# Side-chain replacements in a minibinder against an FtsJ domain protein

## The starting design

The starting design was a 65-residue minibinder that laid two helices against its target, a bacterial ribosomal RNA methyltransferase FtsJ domain-containing protein. All structures and binding effects described here were computed, and none is an experimental finding.

Target sequence: MASDKFVSRGGIKLQAALDKFKVEVENKVVLDVGSSTGGFVDCLLANGAKKVYALDTAYGELAWKLRNDPRVVVMERTNILYLDSLPEKMDLITIDCGWTKLELVLPVVKKFLKDDGVIIALLKPQYETDKKNLVKGVVSQDLVESIKNEVMTKINDLGFKVQNQMESPILGGGGNKEYLLYITATSSP

Starting binder sequence: MKEENLDDEQESILYLLGEPYPYLERFMNGEITDPRERKQFTDHFGITEEEARGYYEINKKKRAQ

Computed backbone of the complex, before any changes:
């Protein structure tokens, strides 16, 4: 089912978001949070990113071709929540942090974002909600929309604006629906 | 900890930990040494480190099949 276009199916999720949200990646400096094997990184490079900071808490998972690409700055064994600085500000930040809630990641990455920079984040409802709402790790179908809306409200309350959203074209682990969010930081009046 | 003895909530935790399995493995191997990071992980899933070990062993066994 997954295409061999990217090193992982994560790239398919990001490509759909780039297409839907019409996000320009050509010649941009990007931070990818939660790179893993590098599906998002691969997608960003395929779309013309100038430089990708590939950040992950794991070590050794990034695919060989991406690790050796001169446009990729590998930042393994790095937790975004405790990262103090980067050498430059980012035009685009992509987020796929697995189990870490978006409400923890977004405030931290804001300091790395250019004033006109944008964020694409993968919302995984199964990691955002109380475990009582799950059956074998899968969000009860009747609760998915309300959970998504709660997360989006929290994001807005943190000084961000969810400009657009889409359902991911492929299901997450265990068959969970996932969403891609297009987010900007607001200049609070 | 035995998979057949898990209640509904524990079963969901088991499944949720399957996605970050490489991270869980490094956690159990002592590679995550920052106490803030370790606490964040256990707090998120509502488990102790002993329980994390239990879920890890179940996931490890399932992946070997």
């Amino acid at each position: 089912m997954a295409s061999d276009k990217f090193v992982s199916r994560g790239g398919i999720k990001l490509q759909a978001a780039l297409d839907k949200f019409k996000v320009e990646v050509e010649n941009k400096v990007v931070l990818d949070v939660g790179s893993s094997t590098g599906g998002f990184v691969d997608c960003l490079l395929a779309n013309g990113a100038k430089k990708v900071y590939a950040l992950d808490t794991a070590y050794g998972e990034l695919a060989w071709k991406l690790r050796n690409d001169p446009r990729v700055v590998v930042m393994e064994r790095t937790n975004i929540l405790y990262l103090d600085s980067l050498p430059e500000k980012m035009d685009l930040i992509t987020i796929d942090c697995g189990w870490t809630k978006l409400e923890l990641v977004l405030p931290v990455v804001k300091k790395f974002l250019k004033d006109d920079g944008v964020i694409i984040a993968l919302l995984k409802p199964q990691y955002e909600t109380d475990k009582k709402n799950l059956v074998k790790g899968v969000v009860s179908q009747d609760l998915v929309e309300s959970i998504k809306n709660e997360v989006m409200t929290k994001i807005n309350d943190l000084g961000f604006k969810v400009q657009n959203q889409m359902e991911s074209p492929i299901l997450g682990g265990g068959g969970n629906k996932e969403y891609l969010l297009y987010i900007t930081a607001t200049s609070s009046p | 900890m035995k998979e057949e003895n898990l209640d509904d909530e524990q079963e969901s935790i088991l499944y949720l930990l399957g996605e970050p399995y490489p991270y869980l493995e490094r956690f159990m191997n002592g590679e995550i040494t920052d106490p803030r990071e370790r606490k964040q992980f256990t707090d998120h899933f509502g488990i102790t480190e002993e329980e994390a070990r239990g879920y890890y062993e179940i996931n490890k066994k399932k992946r070997a099949q």

On binder helix 1, Ser12 hydrogen-bonded to the backbone of target Lys136 and Gly137, Tyr15 lay against target Lys136, and Leu16 nestled among target Gln126, Tyr127, Leu134 and Gly137. Binder Pro20 and Tyr23 joined Gln40, Phe41, His44 and Phe45 of helix 2 around target Trp99. This design was the first running best.

## Trial 1: p.Tyr15Asp and p.Phe41Val

Carrying p.Tyr15Asp and p.Phe41Val, the binder was predicted to attach less firmly. Binder Asp15 still touched target Lys136, and Val41 still touched target Trp99, but smaller side chains probably covered these partners less well than aromatic rings. Neither replacement could be blamed alone, and both were dropped.

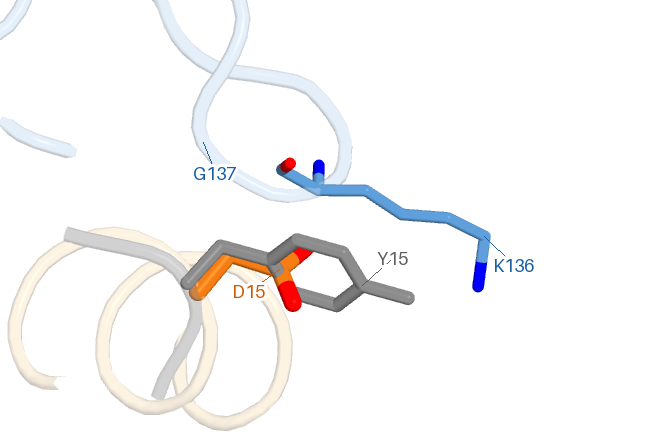
The p.Tyr15Asp site, with the old side chain gray, the new one orange, and target Lys136 and Gly137 blue. Each close-up shows one of several predicted models, with close polar atoms joined by dashes; the text follows the consensus of the predictions, so the two can differ.

## Trial 2: p.Arg26Trp and p.Phe45Asn

When p.Arg26Trp and p.Phe45Asn were put in, predicted affinity fell. Binder Trp26, on helix 1, kept arginine's contact with target Ala58 and added Glu61. However, binder Phe45 had rested against target Trp99, Tyr127 and Lys131, whereas Asn45 only grazed Trp99 and Lys131. Lost nonpolar packing may have outweighed any gain, and the pair was rejected.

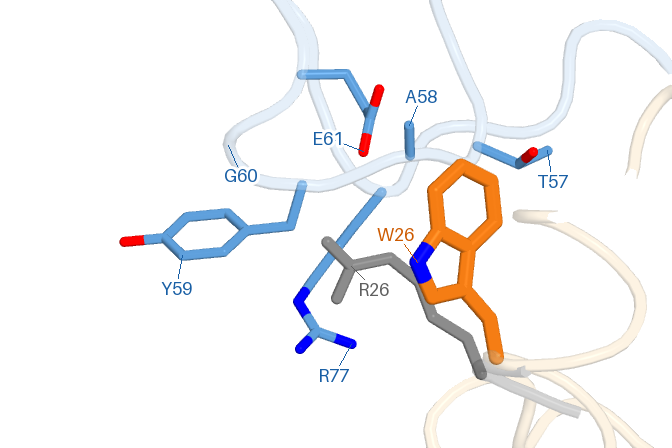
The p.Arg26Trp site with target Thr57, Ala58, Glu61 and Arg77.

## Trial 3: p.Ser12Tyr and p.Phe45Tyr

Together, p.Ser12Tyr and p.Phe45Tyr yielded a binder predicted to grip far less firmly than the running best. It could not be placed reliably, so its contacts were unknown. Tyrosine might have been too bulky where binder Ser12 met the target backbone, or the hydroxyl added at binder position 45 might have been costly to bury. Neither was kept.

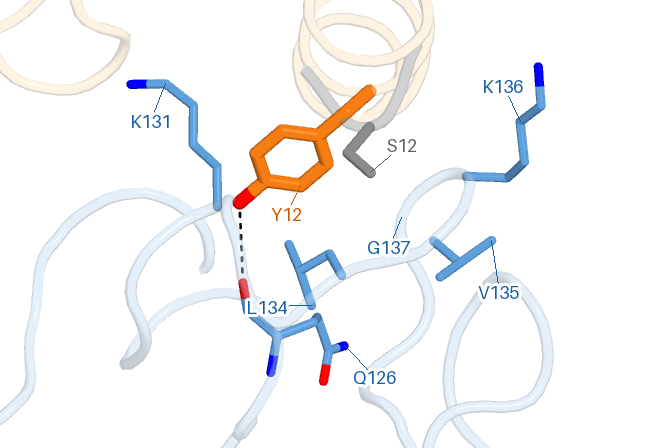
The p.Ser12Tyr site with target Leu134, Lys136 and Gly137.

## Trial 4: p.Gln40His

Assessed for binding, the p.Gln40His variant was predicted to bind far more strongly than the running best. Binder Gln40 had touched target Leu81 and Trp99; His40 lay against target Trp99, Thr100 and Leu104. A flat, rigid ring plausibly fitted this partly nonpolar patch better than a flexible amide. Binder Arg26 also gained a hydrogen bond to target Thr57. This variant became the running best.

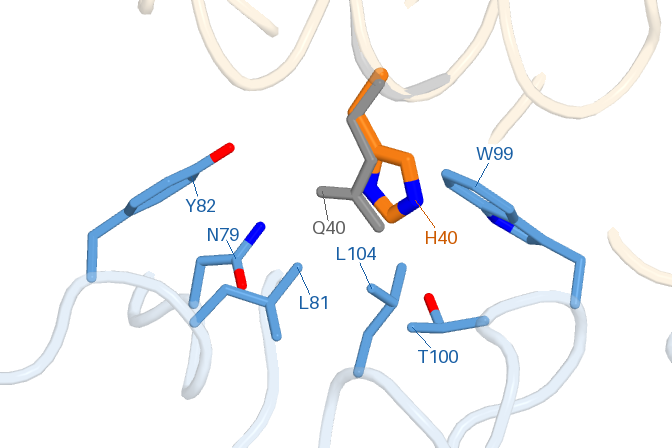
The p.Gln40His site with target Leu81, Trp99, Thr100 and Leu104.

## Trial 5: p.Arg26Thr and p.Asp34Pro

Adding p.Arg26Thr and p.Asp34Pro made modelled binding much weaker. Binder Arg26 had hydrogen-bonded to target Thr57 and leaned on Ala58, but Thr26 merely brushed target Tyr59. In a binder loop, Pro34 lost aspartate's faint contact with target Tyr82. Threonine probably lacked the necessary reach, though proline could also have strained the loop. Both were discarded.

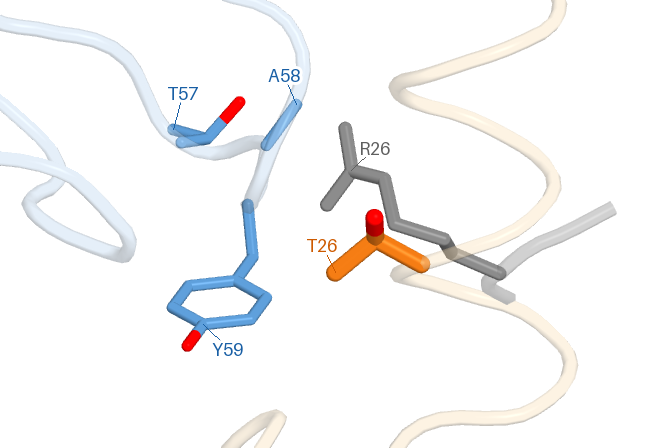
The p.Arg26Thr site with target Thr57, Ala58 and Tyr59.

## Trial 6: p.Tyr15Lys

The p.Tyr15Lys replacement was flagged for a large predicted affinity loss. Binder Tyr15 had lain along target Lys136, so lysine may have exchanged a useful ring surface for repulsion between positive charges. No dependable arrangement of the complex emerged to check this, and tyrosine stayed.

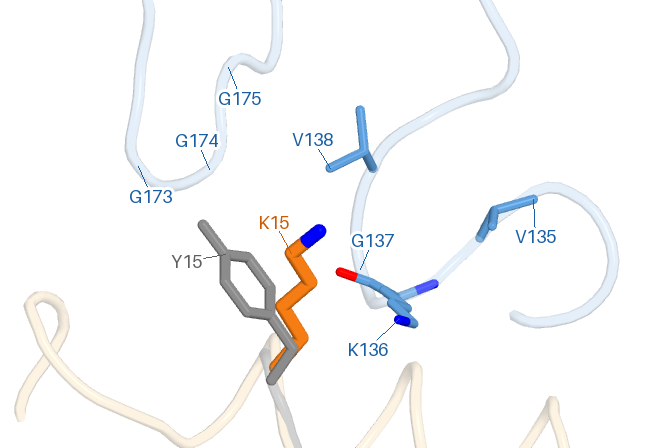
The p.Tyr15Lys variant laid onto the earlier design's pose, with target Val135, Lys136 and Gly137.

## Trial 7: p.Pro20Val

Carrying p.Pro20Val, the binder was predicted to attach more firmly. Old and new residues both touched target Trp99, so contacts did not readily explain the gain. Proline lacks the backbone amide hydrogen that helices use for bonding, and valine may have steadied helix 1 while staying nonpolar. Val20 joined His40 in the running best.

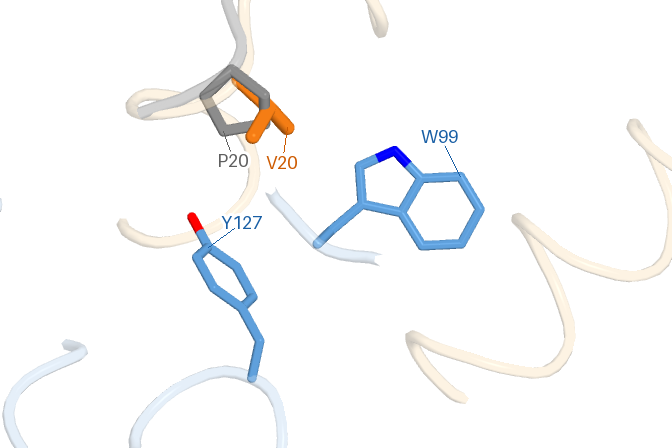
The p.Pro20Val site with target Trp99 and Tyr127.

## Trial 8: p.Leu16Ala

When p.Leu16Ala went into the binder, computed affinity fell. Binder Ala16 preserved the backbone hydrogen bond to target Tyr127 but gave up leucine's packing against target Gln126, Tyr127, Leu134 and Gly137. A methyl group probably left this hollow underfilled. Leucine was retained.

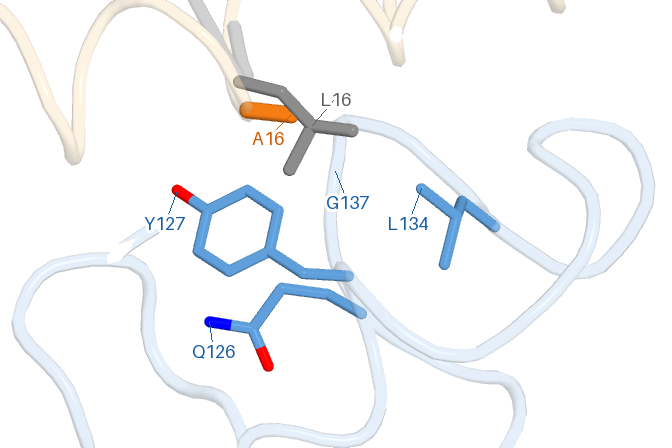
The p.Leu16Ala site with target Gln126, Tyr127, Leu134 and Gly137.

## Trial 9: p.Met28Val

The p.Met28Val replacement yielded a binder expected to grip about as firmly as the running best. Neither side chain at this helix 1 position made lasting contact with the target, which likely explained the tolerance. The running best was unchanged.

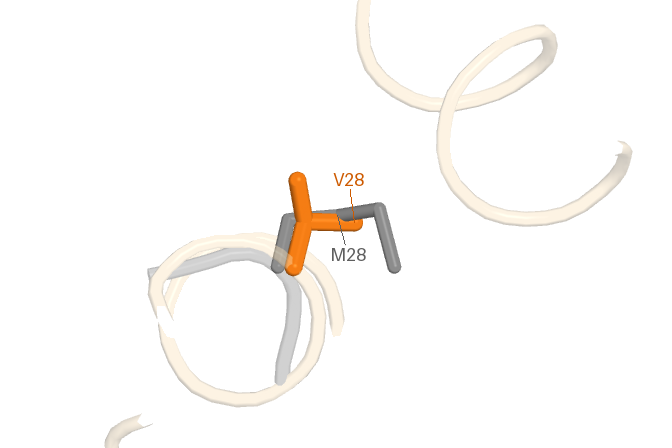
The p.Met28Val site, with no target residue near enough to draw.

## Trial 10: p.Asn29Lys

For the p.Asn29Lys variant, predicted binding was about as strong as for the running best. Like the asparagine before it, binder Lys29 on helix 1 did not engage the target, so its charge presumably mattered little. It was not carried forward.

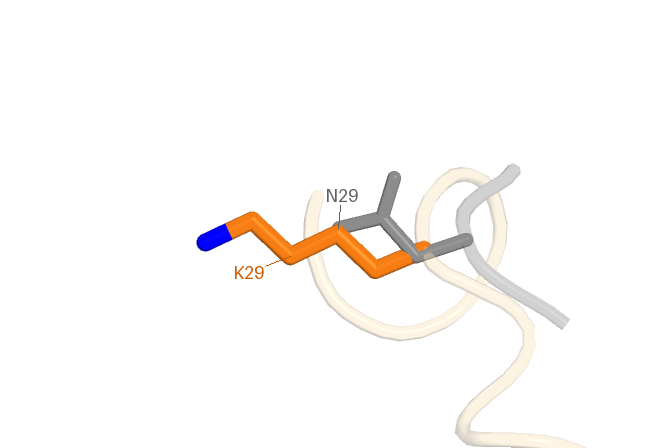
The p.Asn29Lys site, with no target residue within drawing range.

## Trial 11: p.Val20Glu and p.Arg36Val

Adding p.Val20Glu and p.Arg36Val made predicted binding weaker. Binder Glu20 kept valine's contact with target Trp99, reached target Gly98, and hydrogen-bonded to target Tyr127 and the Trp99 backbone. On binder helix 2, Val36 lost most of arginine's contact with target Tyr82. That loss, or the cost of stripping water from glutamate, may have outweighed the new bonds. The pair was dropped.

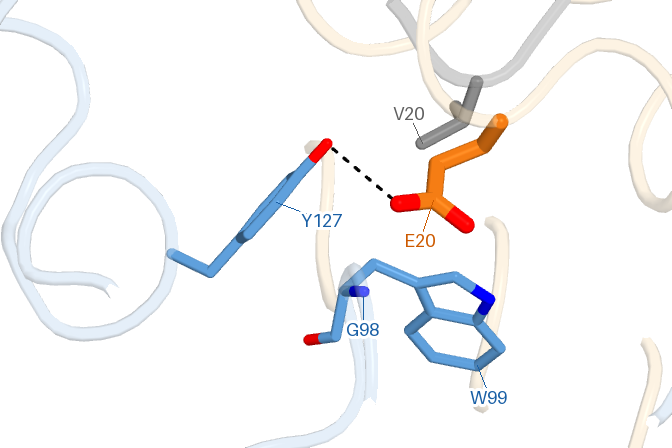
The p.Val20Glu site with target Gly98, Trp99 and Tyr127.

## Trial 12: p.Leu16Phe

The flag on p.Leu16Phe was a large loss of predicted affinity. Binder Phe16 touched the same target residues as leucine, but its backbone hydrogen bond to target Tyr127 disappeared, and binder His44 and Phe45 also lost contact with that tyrosine. The ring probably crowded the hollow that alanine had underfilled. Leucine again stayed.

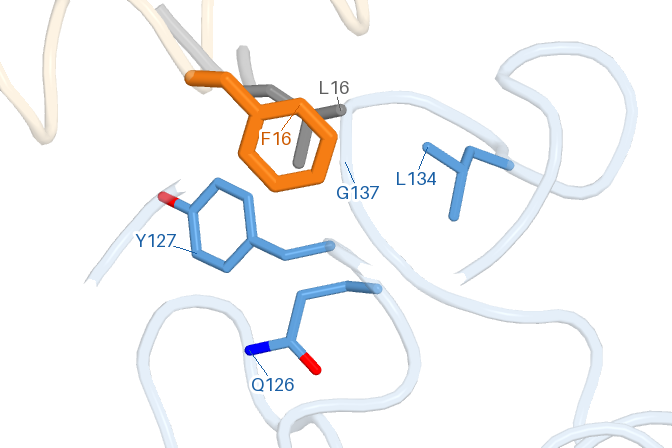
The p.Leu16Phe site with target Gln126, Tyr127, Leu134 and Gly137.

## Trial 13: p.His44Glu

Carrying p.His44Glu, the binder was predicted to attach with roughly equal firmness. Binder Glu44 still rested on target Trp99 and Lys101, but lost histidine's contact with target Tyr127 and its hydrogen bonds with target Trp99 and Lys131. A new salt bridge to target Lys101 may have compensated. The running best kept histidine.

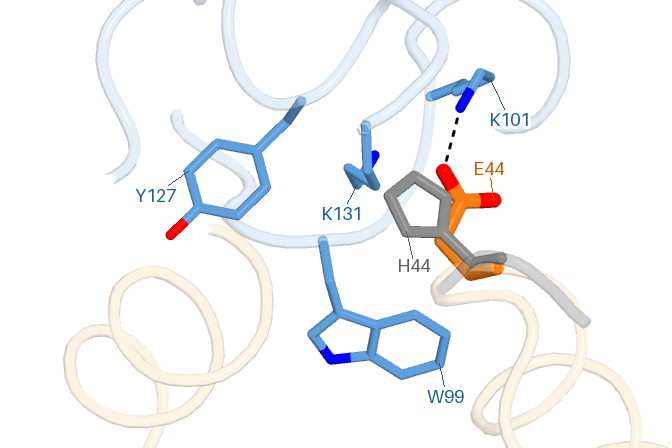
The p.His44Glu site with target Trp99, Lys101, Tyr127 and Lys131.

## Trial 14: p.Asp8Gly and p.Gly18Ala

When p.Asp8Gly and p.Gly18Ala were introduced, predicted affinity rose. Neither helix 1 position held onto the target before or after, so direct contacts offered no explanation. Alanine favors helices more than glycine and may have steadied neighboring binder Glu19, which gained a hydrogen bond to target Gln126 and contact with target Gly174. The replacements' contributions could not be separated, and both entered the running best.

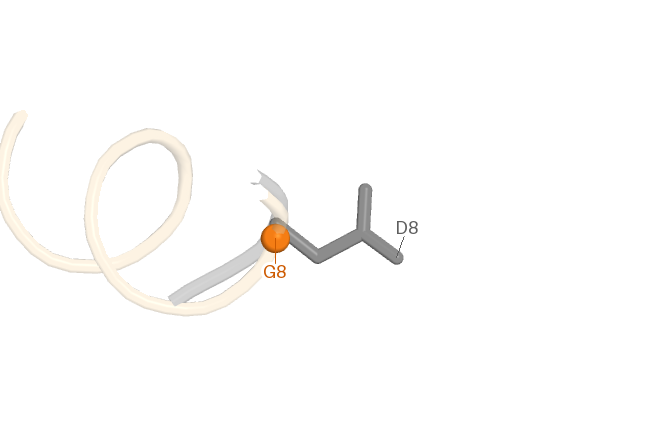
The p.Asp8Gly site, with no target residue close enough to show.

## Trial 15: p.Ser12Arg and p.Arg36Leu

Combining p.Ser12Arg and p.Arg36Leu yielded a binder predicted to grip far less firmly than the running best. Its placement was too uncertain to read contacts. Arginine might not have fitted where binder Ser12 approached the target loop, and Leu36 might have disturbed the contact with target Tyr82. Neither was adopted.

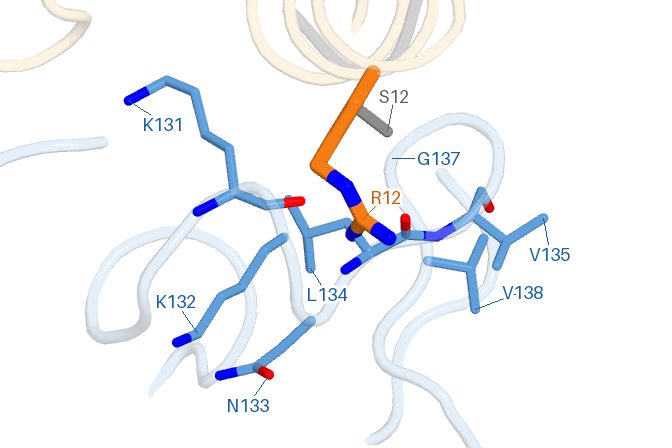
The p.Ser12Arg site, with the variant laid onto the earlier design's pose beside target Lys131, Leu134 and Gly137.

## The resulting design

The overall best carried p.Asp8Gly, p.Gly18Ala, p.Pro20Val and p.Gln40His, and was predicted to bind far more strongly than the start.

Final binder sequence: MKEENLDGEQESILYLLAEVYPYLERFMNGEITDPRERKHFTDHFGITEEEARGYYEINKKKRAQ

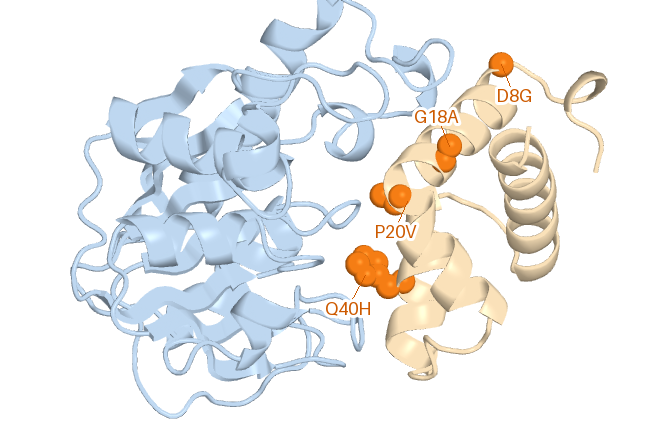
The whole final complex, with the target pale blue, the binder pale orange, and side chains differing from the start as orange spheres.

## What this target wants from a binder

The predictions favored enclosing target Trp99 with rings and nonpolar side chains. Histidine at binder position 40 and valine at 20 had the clearest support, while the case for Phe41 and Phe45 rested on paired replacements. Binder position 44 accepted either histidine or glutamate.

Near target Tyr127 and the Leu134 to Gly137 loop, they favored a medium aliphatic side chain at binder position 16, avoiding both alanine and phenylalanine, and tyrosine over lysine at 15. Paired trials suggested, less certainly, keeping a small hydrogen-bonding serine at binder position 12 and long arginines at 26 and 36, avoiding glutamate at 20, and combining Gly8 with Ala18.